The starting design is a 91-residue minibinder that lays its third and fourth helices against a mycobacterial glyoxalase/bleomycin resistance protein/dioxygenase.

Target sequence: MNPEPIPEGYTSLTPFLVVDGAAAAIEFYTDVFGAALVEKMLGPDGTVAHAELDFGRGRLQLSDPNPSYQLEAPSRTEAVTHSIALYCADVDAVLARAQNAGATLREGAQTFVTGDRFGSITDPFGQRWSIMTRVEDIDSTERERRLADWGAENL

Starting binder: GVQELIEIARKPLTLDNIEAATDEIEKSFVKAGAEGDKEKLEKIKKSIRSAVKLVVEFLIKNPHAEADSPFRAIKIKERLASVMKKAKAAL

Computed backbone of the complex, before any changes:
Amino acid sequence: MNPEPIPEGYTSLTPFLVVDGAAAAIEFYTDVFGAALVEKMLGPDGTVAHAELDFGRGRLQLSDPNPSYQLEAPSRTEAVTHSIALYCADVDAVLARAQNAGATLREGAQTFVTGDRFGSITDPFGQRWSIMTRVEDIDSTERERRLADWGAENL
Amino acid sequence: GVQELIEIARKPLTLDNIEAATDEIEKSFVKAGAEGDKEKLEKIKKSIRSAVKLVVEFLIKNPHAEADSPFRAIKIKERLASVMKKAKAAL
Repeated sequence: MNPEPIPEGYTSLTPFLVVDGAAAAIEFYTDVFGAALVEKMLGPDGTVAHAELDFGRGRLQLSDPNPSYQLEAPSRTEAVTHSIALYCADVDAVLARAQNAGATLREGAQTFVTGDRFGSITDPFGQRWSIMTRVEDIDSTERERRLADWGAENL
Repeated sequence: GVQELIEIARKPLTLDNIEAATDEIEKSFVKAGAEGDKEKLEKIKKSIRSAVKLVVEFLIKNPHAEADSPFRAIKIKERLASVMKKAKAAL
């Protein structure tokens, strides 16, 4: 019997984030995003050497910085090297919890003609997130029609 | 105006290029309005329509929301619509 090449509970991609203050980040991601802690491994100095969170349809890994392994947290500036898109059941609730937990709102939630409702934050650790909920399921033909109509509005 | 539209069409379809074109449209509007140049204002309206078509094409070709792309595209359209409204009022 051959093992499943992609283990149950994983997708082909699992992000690994370097976060200055990973223990606090685990609390933030569990409280705000509803993720569940799967594993947390501490280093000798009590920092998080590795942790894994289960989002239901994918996983996120993270650690504290480790200069010996060239792991560096993002700067707390507006410039980032990546962003993560999180689909969730209720973007409004997630954004509210995020702000209450210290995130900076980049873009308030809005529903677009394409059937997505989305907003954007920078979390307290410098990670950028797009937070999205699909509120209407439309096919590509309808999507193109709606975008064309939207483009024509107010012209 | 017409030459600007040709130059926009030659560049890769990116939000950076569309935004740069929007910047130039806004500058042209300020100048045309200050001069009372109604012929230029009419050309600006045509440029706006062309720039909006590029925004729509970008969104069609990039159907997945990621990072800031949807917000940028929407904001560019809002800027162009704002200039269109002002240009119509000046005519």

All structures and outcomes here are computational predictions, and none has been confirmed by experiment.

On the binder's third helix, Val55, Val56, Leu59 and Ile60 cover a target helix around Leu147 and Trp150. On its fourth, Pro70, Phe71 and Ile74 gather around Phe118 on the target's strands, while Asp68 forms salt bridges with target Arg106 and Arg128. This design is the first running best, and every change is made to the binder.

The first new design has isoleucine in place of Leu59 and leucine in place of Ile74. It scores below the start. Both side chains still meet the target's Phe112 and Trp150 and keep their other partners, so the contacts do not explain the drop. The position of a branch may matter against these rings.

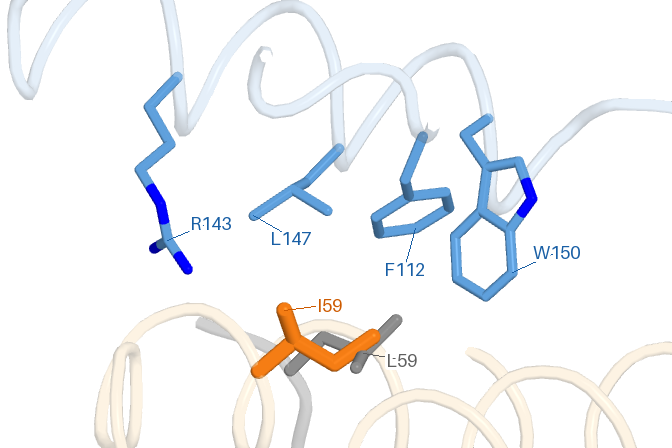
Isoleucine (orange) in place of Leu59 (gray), with target Phe112, Arg143, Leu147 and Trp150 in blue. Only one of the repeated predictions is pictured each time, with dashes for its possible hydrogen bonds; some don't hold up in repeat predictions, and the text doesn't count them.

With alanine in place of Pro63 and leucine in place of Ala65, the design scores below the running best. Both lie in the loop joining the two helices. Ala63 gains a backbone hydrogen bond to target Arg143, and Leu65 grazes target Met132. These additions leave the decline unexplained.

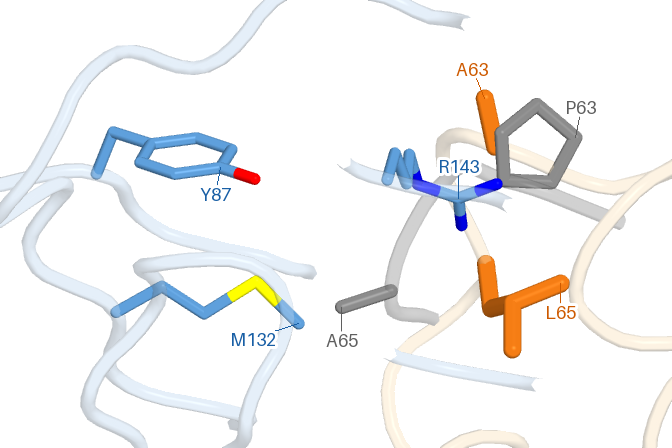
Alanine in place of Pro63 and leucine in place of Ala65, near target Tyr87, Met132 and Arg143.

Asparagine in place of Pro63, together with aspartate in place of Glu66, scores about level with the running best. The old loop residues only brush target Arg143 and Ser130, and the new ones make no lasting contact. Binder Ile60 gains a backbone hydrogen bond to that arginine. Proline itself appears dispensable here.

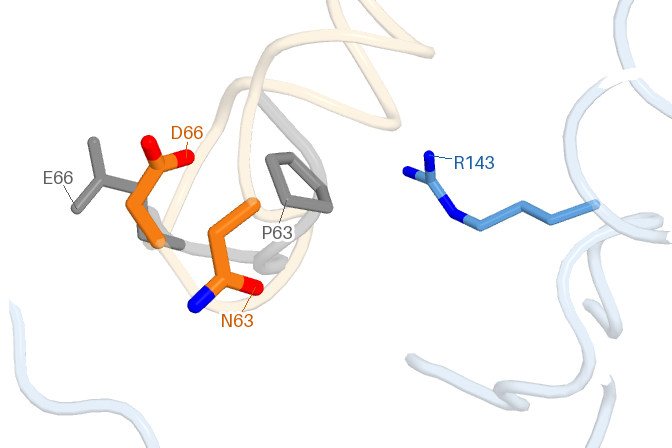
Asparagine in place of Pro63 and aspartate in place of Glu66, with target Arg143.

Next come arginine in place of Glu66 and alanine in place of Phe71, and the score hardly moves. Arg66 finds no steady partner. Ala71 still touches target Glu107 and Phe118 but no longer reaches Gln110 or Gly119, suggesting that the large ring contributes less than its contacts imply. The start remains the running best.

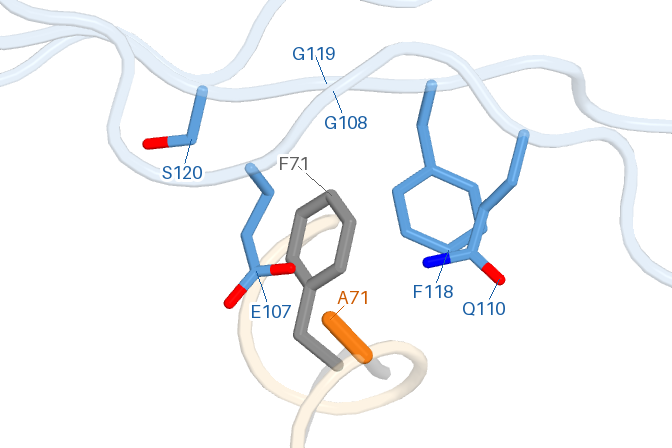
Alanine in place of Phe71, facing target Glu107, Gln110, Phe118 and Gly119.

A design with tyrosine in place of Pro70 and arginine in place of Lys77, both on the fourth helix, scores above the running best. Where proline met only target Phe118, tyrosine also lies against Phe112 and Met132 and hydrogen-bonds to Asp116 and Arg143. A ring tipped with a hydroxyl suits a nonpolar patch with a charged rim. Arginine's broad head keeps lysine's hydrogen bonds to the target backbone at Trp150 and Glu153 and adds Gly151, although binder Lys88 loses its bond to target Leu155. Either change could account for the gain, and both are carried forward.

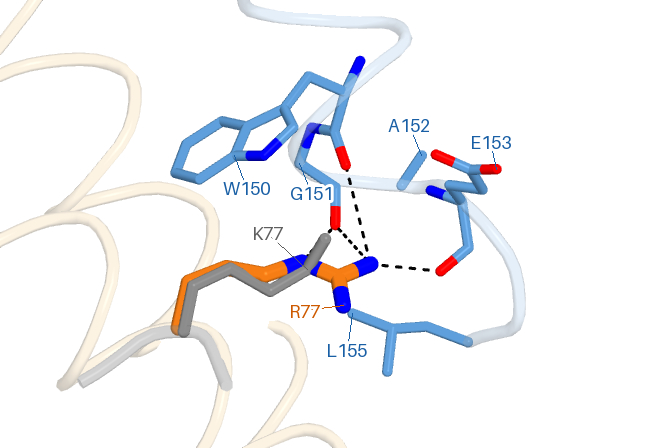
Arginine in place of Lys77, beside target Trp150, Gly151 and Glu153.

Tyrosine in place of Val55 and lysine in place of Phe71 put the score far below the new running best. Tyr55 still meets target Trp150, but neighboring Val56 loses that contact. Lys71 hydrogen-bonds to target Gln110 and brings a charge near Phe118, while binder Glu66 and Asp68 lose hydrogen bonds to target serines. Crowding at the tryptophan or a poorly accommodated charge could be responsible.

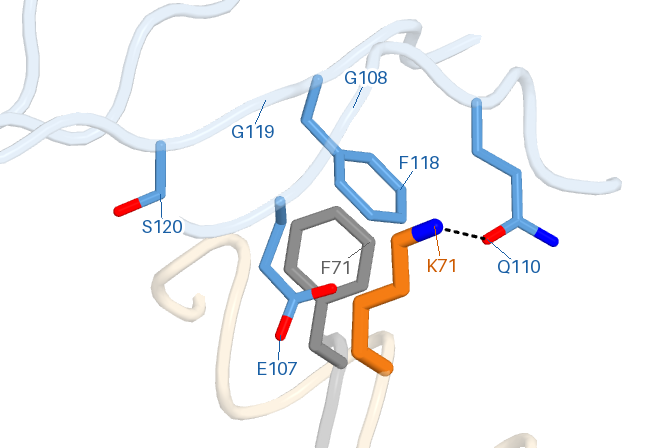
Lysine in place of Phe71, with target Glu107, Gln110 and Phe118.

Given tyrosine in place of Glu66 and glycine in place of Ala67, the design scores below the running best. Tyr66 trades a hydrogen bond to target Ser130 for contact with target Tyr87 and Met132. Glycine gives up alanine's fit against target Phe118 and its backbone bond to Ser130, and binder Tyr70 loses its bond to target Asp116. Flexible glycine may loosen the start of the fourth helix.

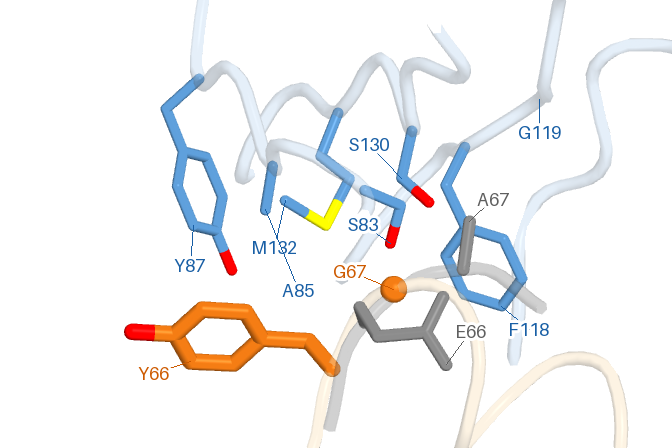
Tyrosine in place of Glu66 and glycine in place of Ala67, near target Tyr87, Phe118, Ser130 and Met132.

Leucine in place of both Glu66 and Tyr70 scores about the same as the running best and is not kept. Leu70 retains contact with target Phe112 and Phe118 but cannot make tyrosine's hydrogen bonds. Leu66 lets go of target Ser130 and settles against target Ala85, Tyr87 and Met132. New nonpolar contact plausibly offsets the lost polar bonds.

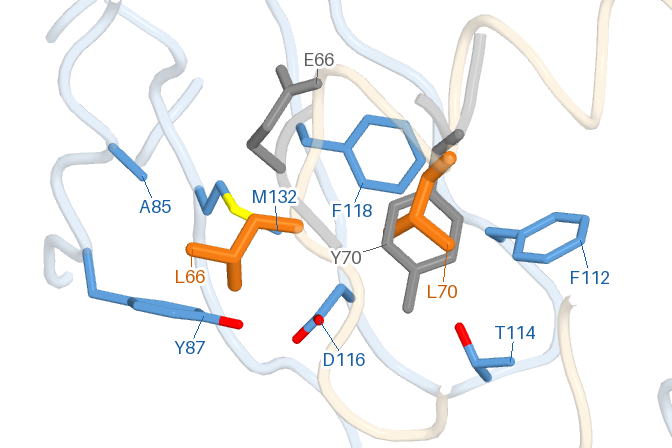
Leucine in place of Glu66 and Tyr70, among target Ala85, Tyr87, Phe112, Phe118 and Met132.

With arginine in place of Lys75 and phenylalanine in place of Arg77, the score falls below that of the running best. Arg75 preserves the fourth helix's salt bridge to target Glu107. Phe77 rests on target Trp150 and Gly151, but its ring cannot donate hydrogen bonds to their backbone, which seems the likelier cost.

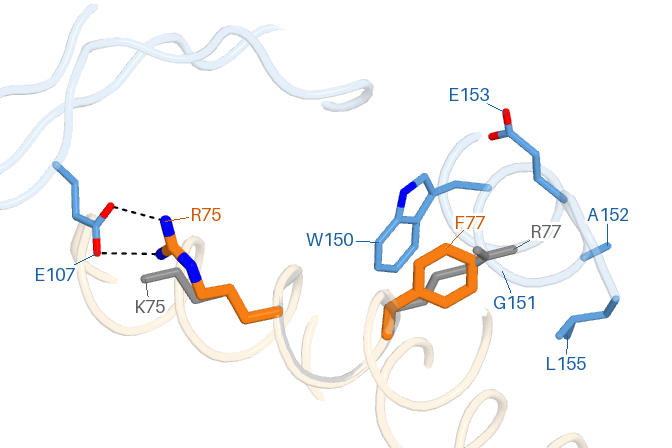
Arginine in place of Lys75 and phenylalanine in place of Arg77, with target Glu107, Trp150 and Gly151.

The following design has lysine in place of Glu57 and leucine in place of Ala65, and it scores above the running best. The contacts offer no clear reason. Position 57, on the third helix, has no steady target partner before or after, and Leu65 only skims target Met132, as alanine did. Longer-range electrostatics or the binder's own fold may be involved. Both changes join the running best.

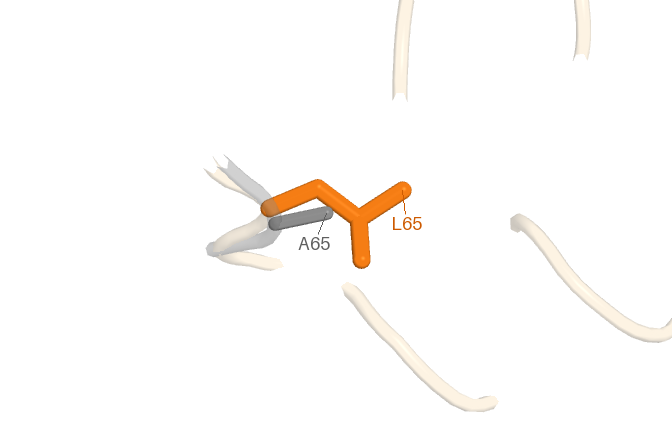
Leucine in place of Ala65, with no target residue near enough to be shown.

Arginine in place of Ala67, paired with lysine in place of Arg77, scores below this running best. Arg67 forms a salt bridge with target Asp116 but approaches the like charge of target Arg134, and binder Tyr70 loses its hold on Asp116 and Met132. Lys77 drops the backbone bond to target Gly151. The new salt bridge may come at the expense of existing interactions.

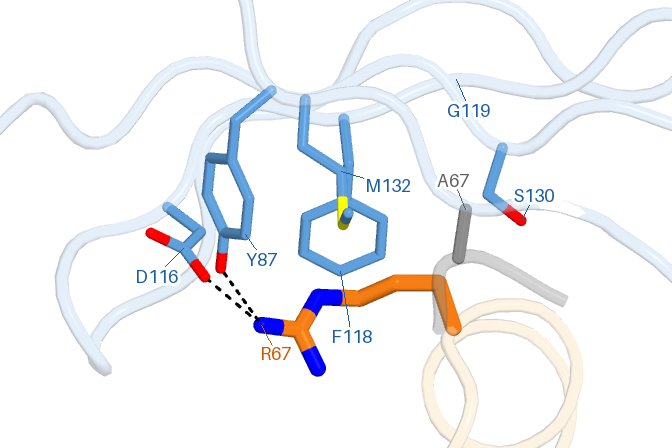
Arginine in place of Ala67, among target Tyr87, Asp116, Phe118 and Met132.

When the design carries lysine in place of Glu66 and arginine in place of Tyr70, it scores below the running best. Arg70 pairs with target Asp116 and stays on Phe118 but leaves Phe112 and Met132. Binder positions 66 and 67 both lose their bonds to target Ser130. A charge pair apparently cannot make up for these losses.

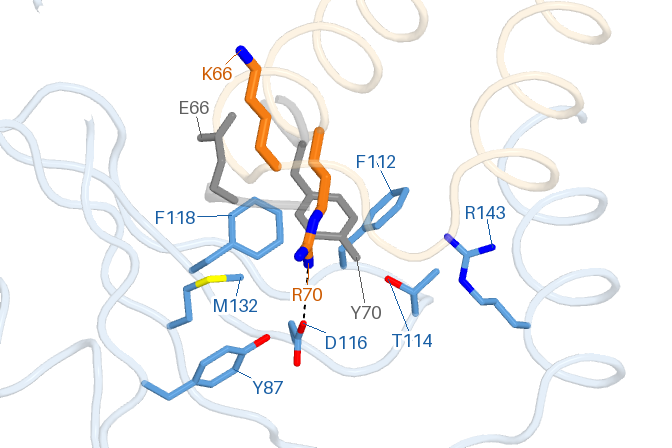
Lysine in place of Glu66 and arginine in place of Tyr70, near target Phe112, Asp116, Phe118 and Met132.

Proline in place of Tyr70 and lysine in place of Arg77 restore the starting residues at these sites, and the design scores far below the running best. Position 70 again touches only target Phe118, the bond to target Gly151 disappears, and binder Ala67 no longer nestles against the strands. This supports the value of the tyrosine and arginine together without separating their shares.

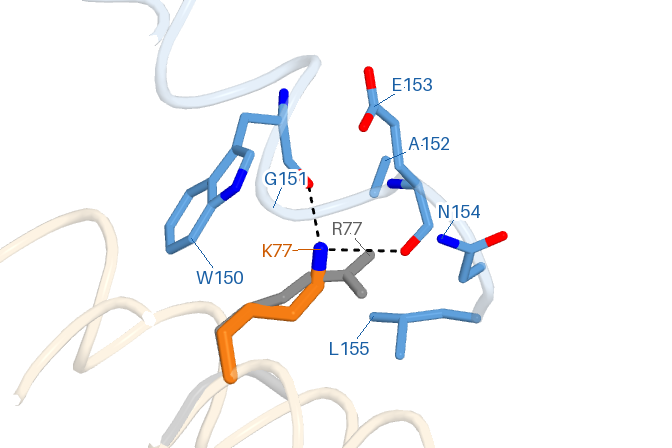
Lysine in place of Arg77, beside target Trp150, Gly151 and Glu153.

With tryptophan in place of Leu59 and aspartate in place of His64, the score lands far below that of the running best. Trp59 keeps leucine's partners, but binder Val56 parts from target Trp150, and binder Ala67 and Asp68 lose bonds to target serines. In the loop, Asp64 lacks histidine's glancing contact with target Arg134. The bulky indole may wedge the surfaces apart, though the loop change could also contribute.

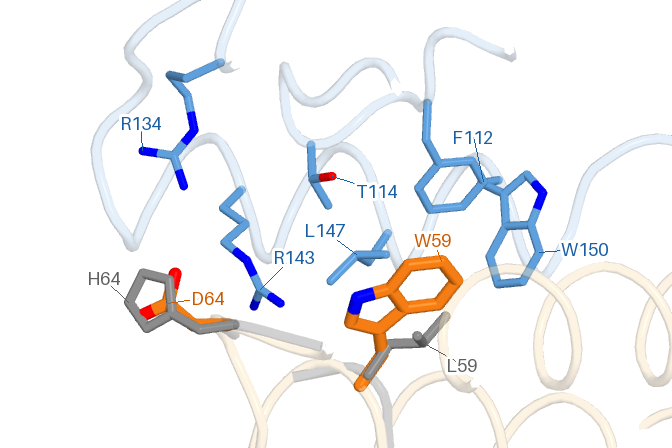
Tryptophan in place of Leu59 and aspartate in place of His64, with target Phe112, Arg134, Leu147 and Trp150.

Isoleucine in place of Val52 and glutamate in place of Ala81 leave the design roughly even with the running best. On the third helix, Ile52 meets target Gly151 and Leu155 just as valine did. On the fourth, Glu81 gains a hydrogen bond to target Asn154, while Ile74 slips off target Trp150. A bond at this edge may gain little over bonding to water, and neither change is kept.

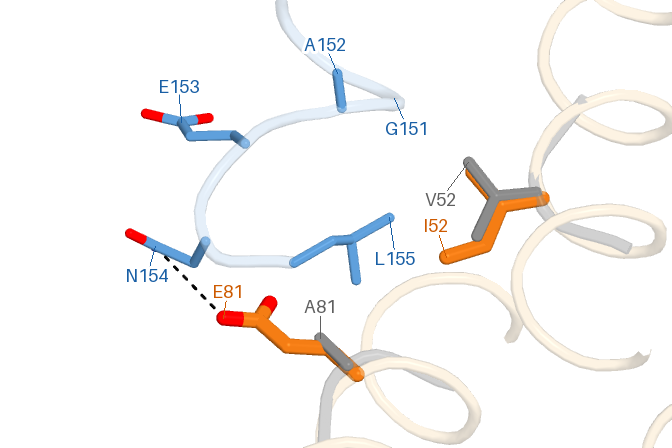
Isoleucine in place of Val52 and glutamate in place of Ala81, near target Gly151, Asn154 and Leu155.

The best design overall therefore has lysine in place of Glu57, leucine in place of Ala65, tyrosine in place of Pro70 and arginine in place of Lys77. It scores far above the start, and its interface is predicted with confidence.

Final binder: GVQELIEIARKPLTLDNIEAATDEIEKSFVKAGAEGDKEKLEKIKKSIRSAVKLVVKFLIKNPHLEADSYFRAIKIRERLASVMKKAKAAL

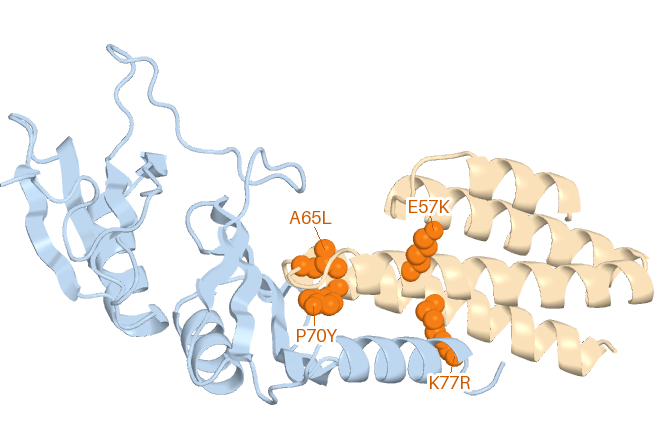
The final complex, with the target in pale blue, the binder in pale orange and the changed side chains as orange spheres.

Against this target, the predictions favor a binder that covers the target's Phe112, Leu147 and Trp150 with moderately sized aliphatic side chains: valine at 55 and 56, leucine at 59 and isoleucine at 74. They favor tyrosine at 70, spanning the patch around target Phe118 and its polar rim, together with arginine at 77 to donate hydrogen bonds to the target backbone. Leucine at 70 does about as well when position 66 is also leucine. The best design keeps a small alanine at 67 and the salt bridges of Asp68 and Lys75, and it benefits from the Lys57 and Leu65 pair for reasons that remain unclear. Positions 52, 66 and 81 allow some variety. Because the changes came in pairs, the warnings are provisional: avoid large aromatics at 55 and 59, glycine at 67, positive charge at 67, 70 or 71, and a side chain at 77 that cannot donate hydrogen bonds.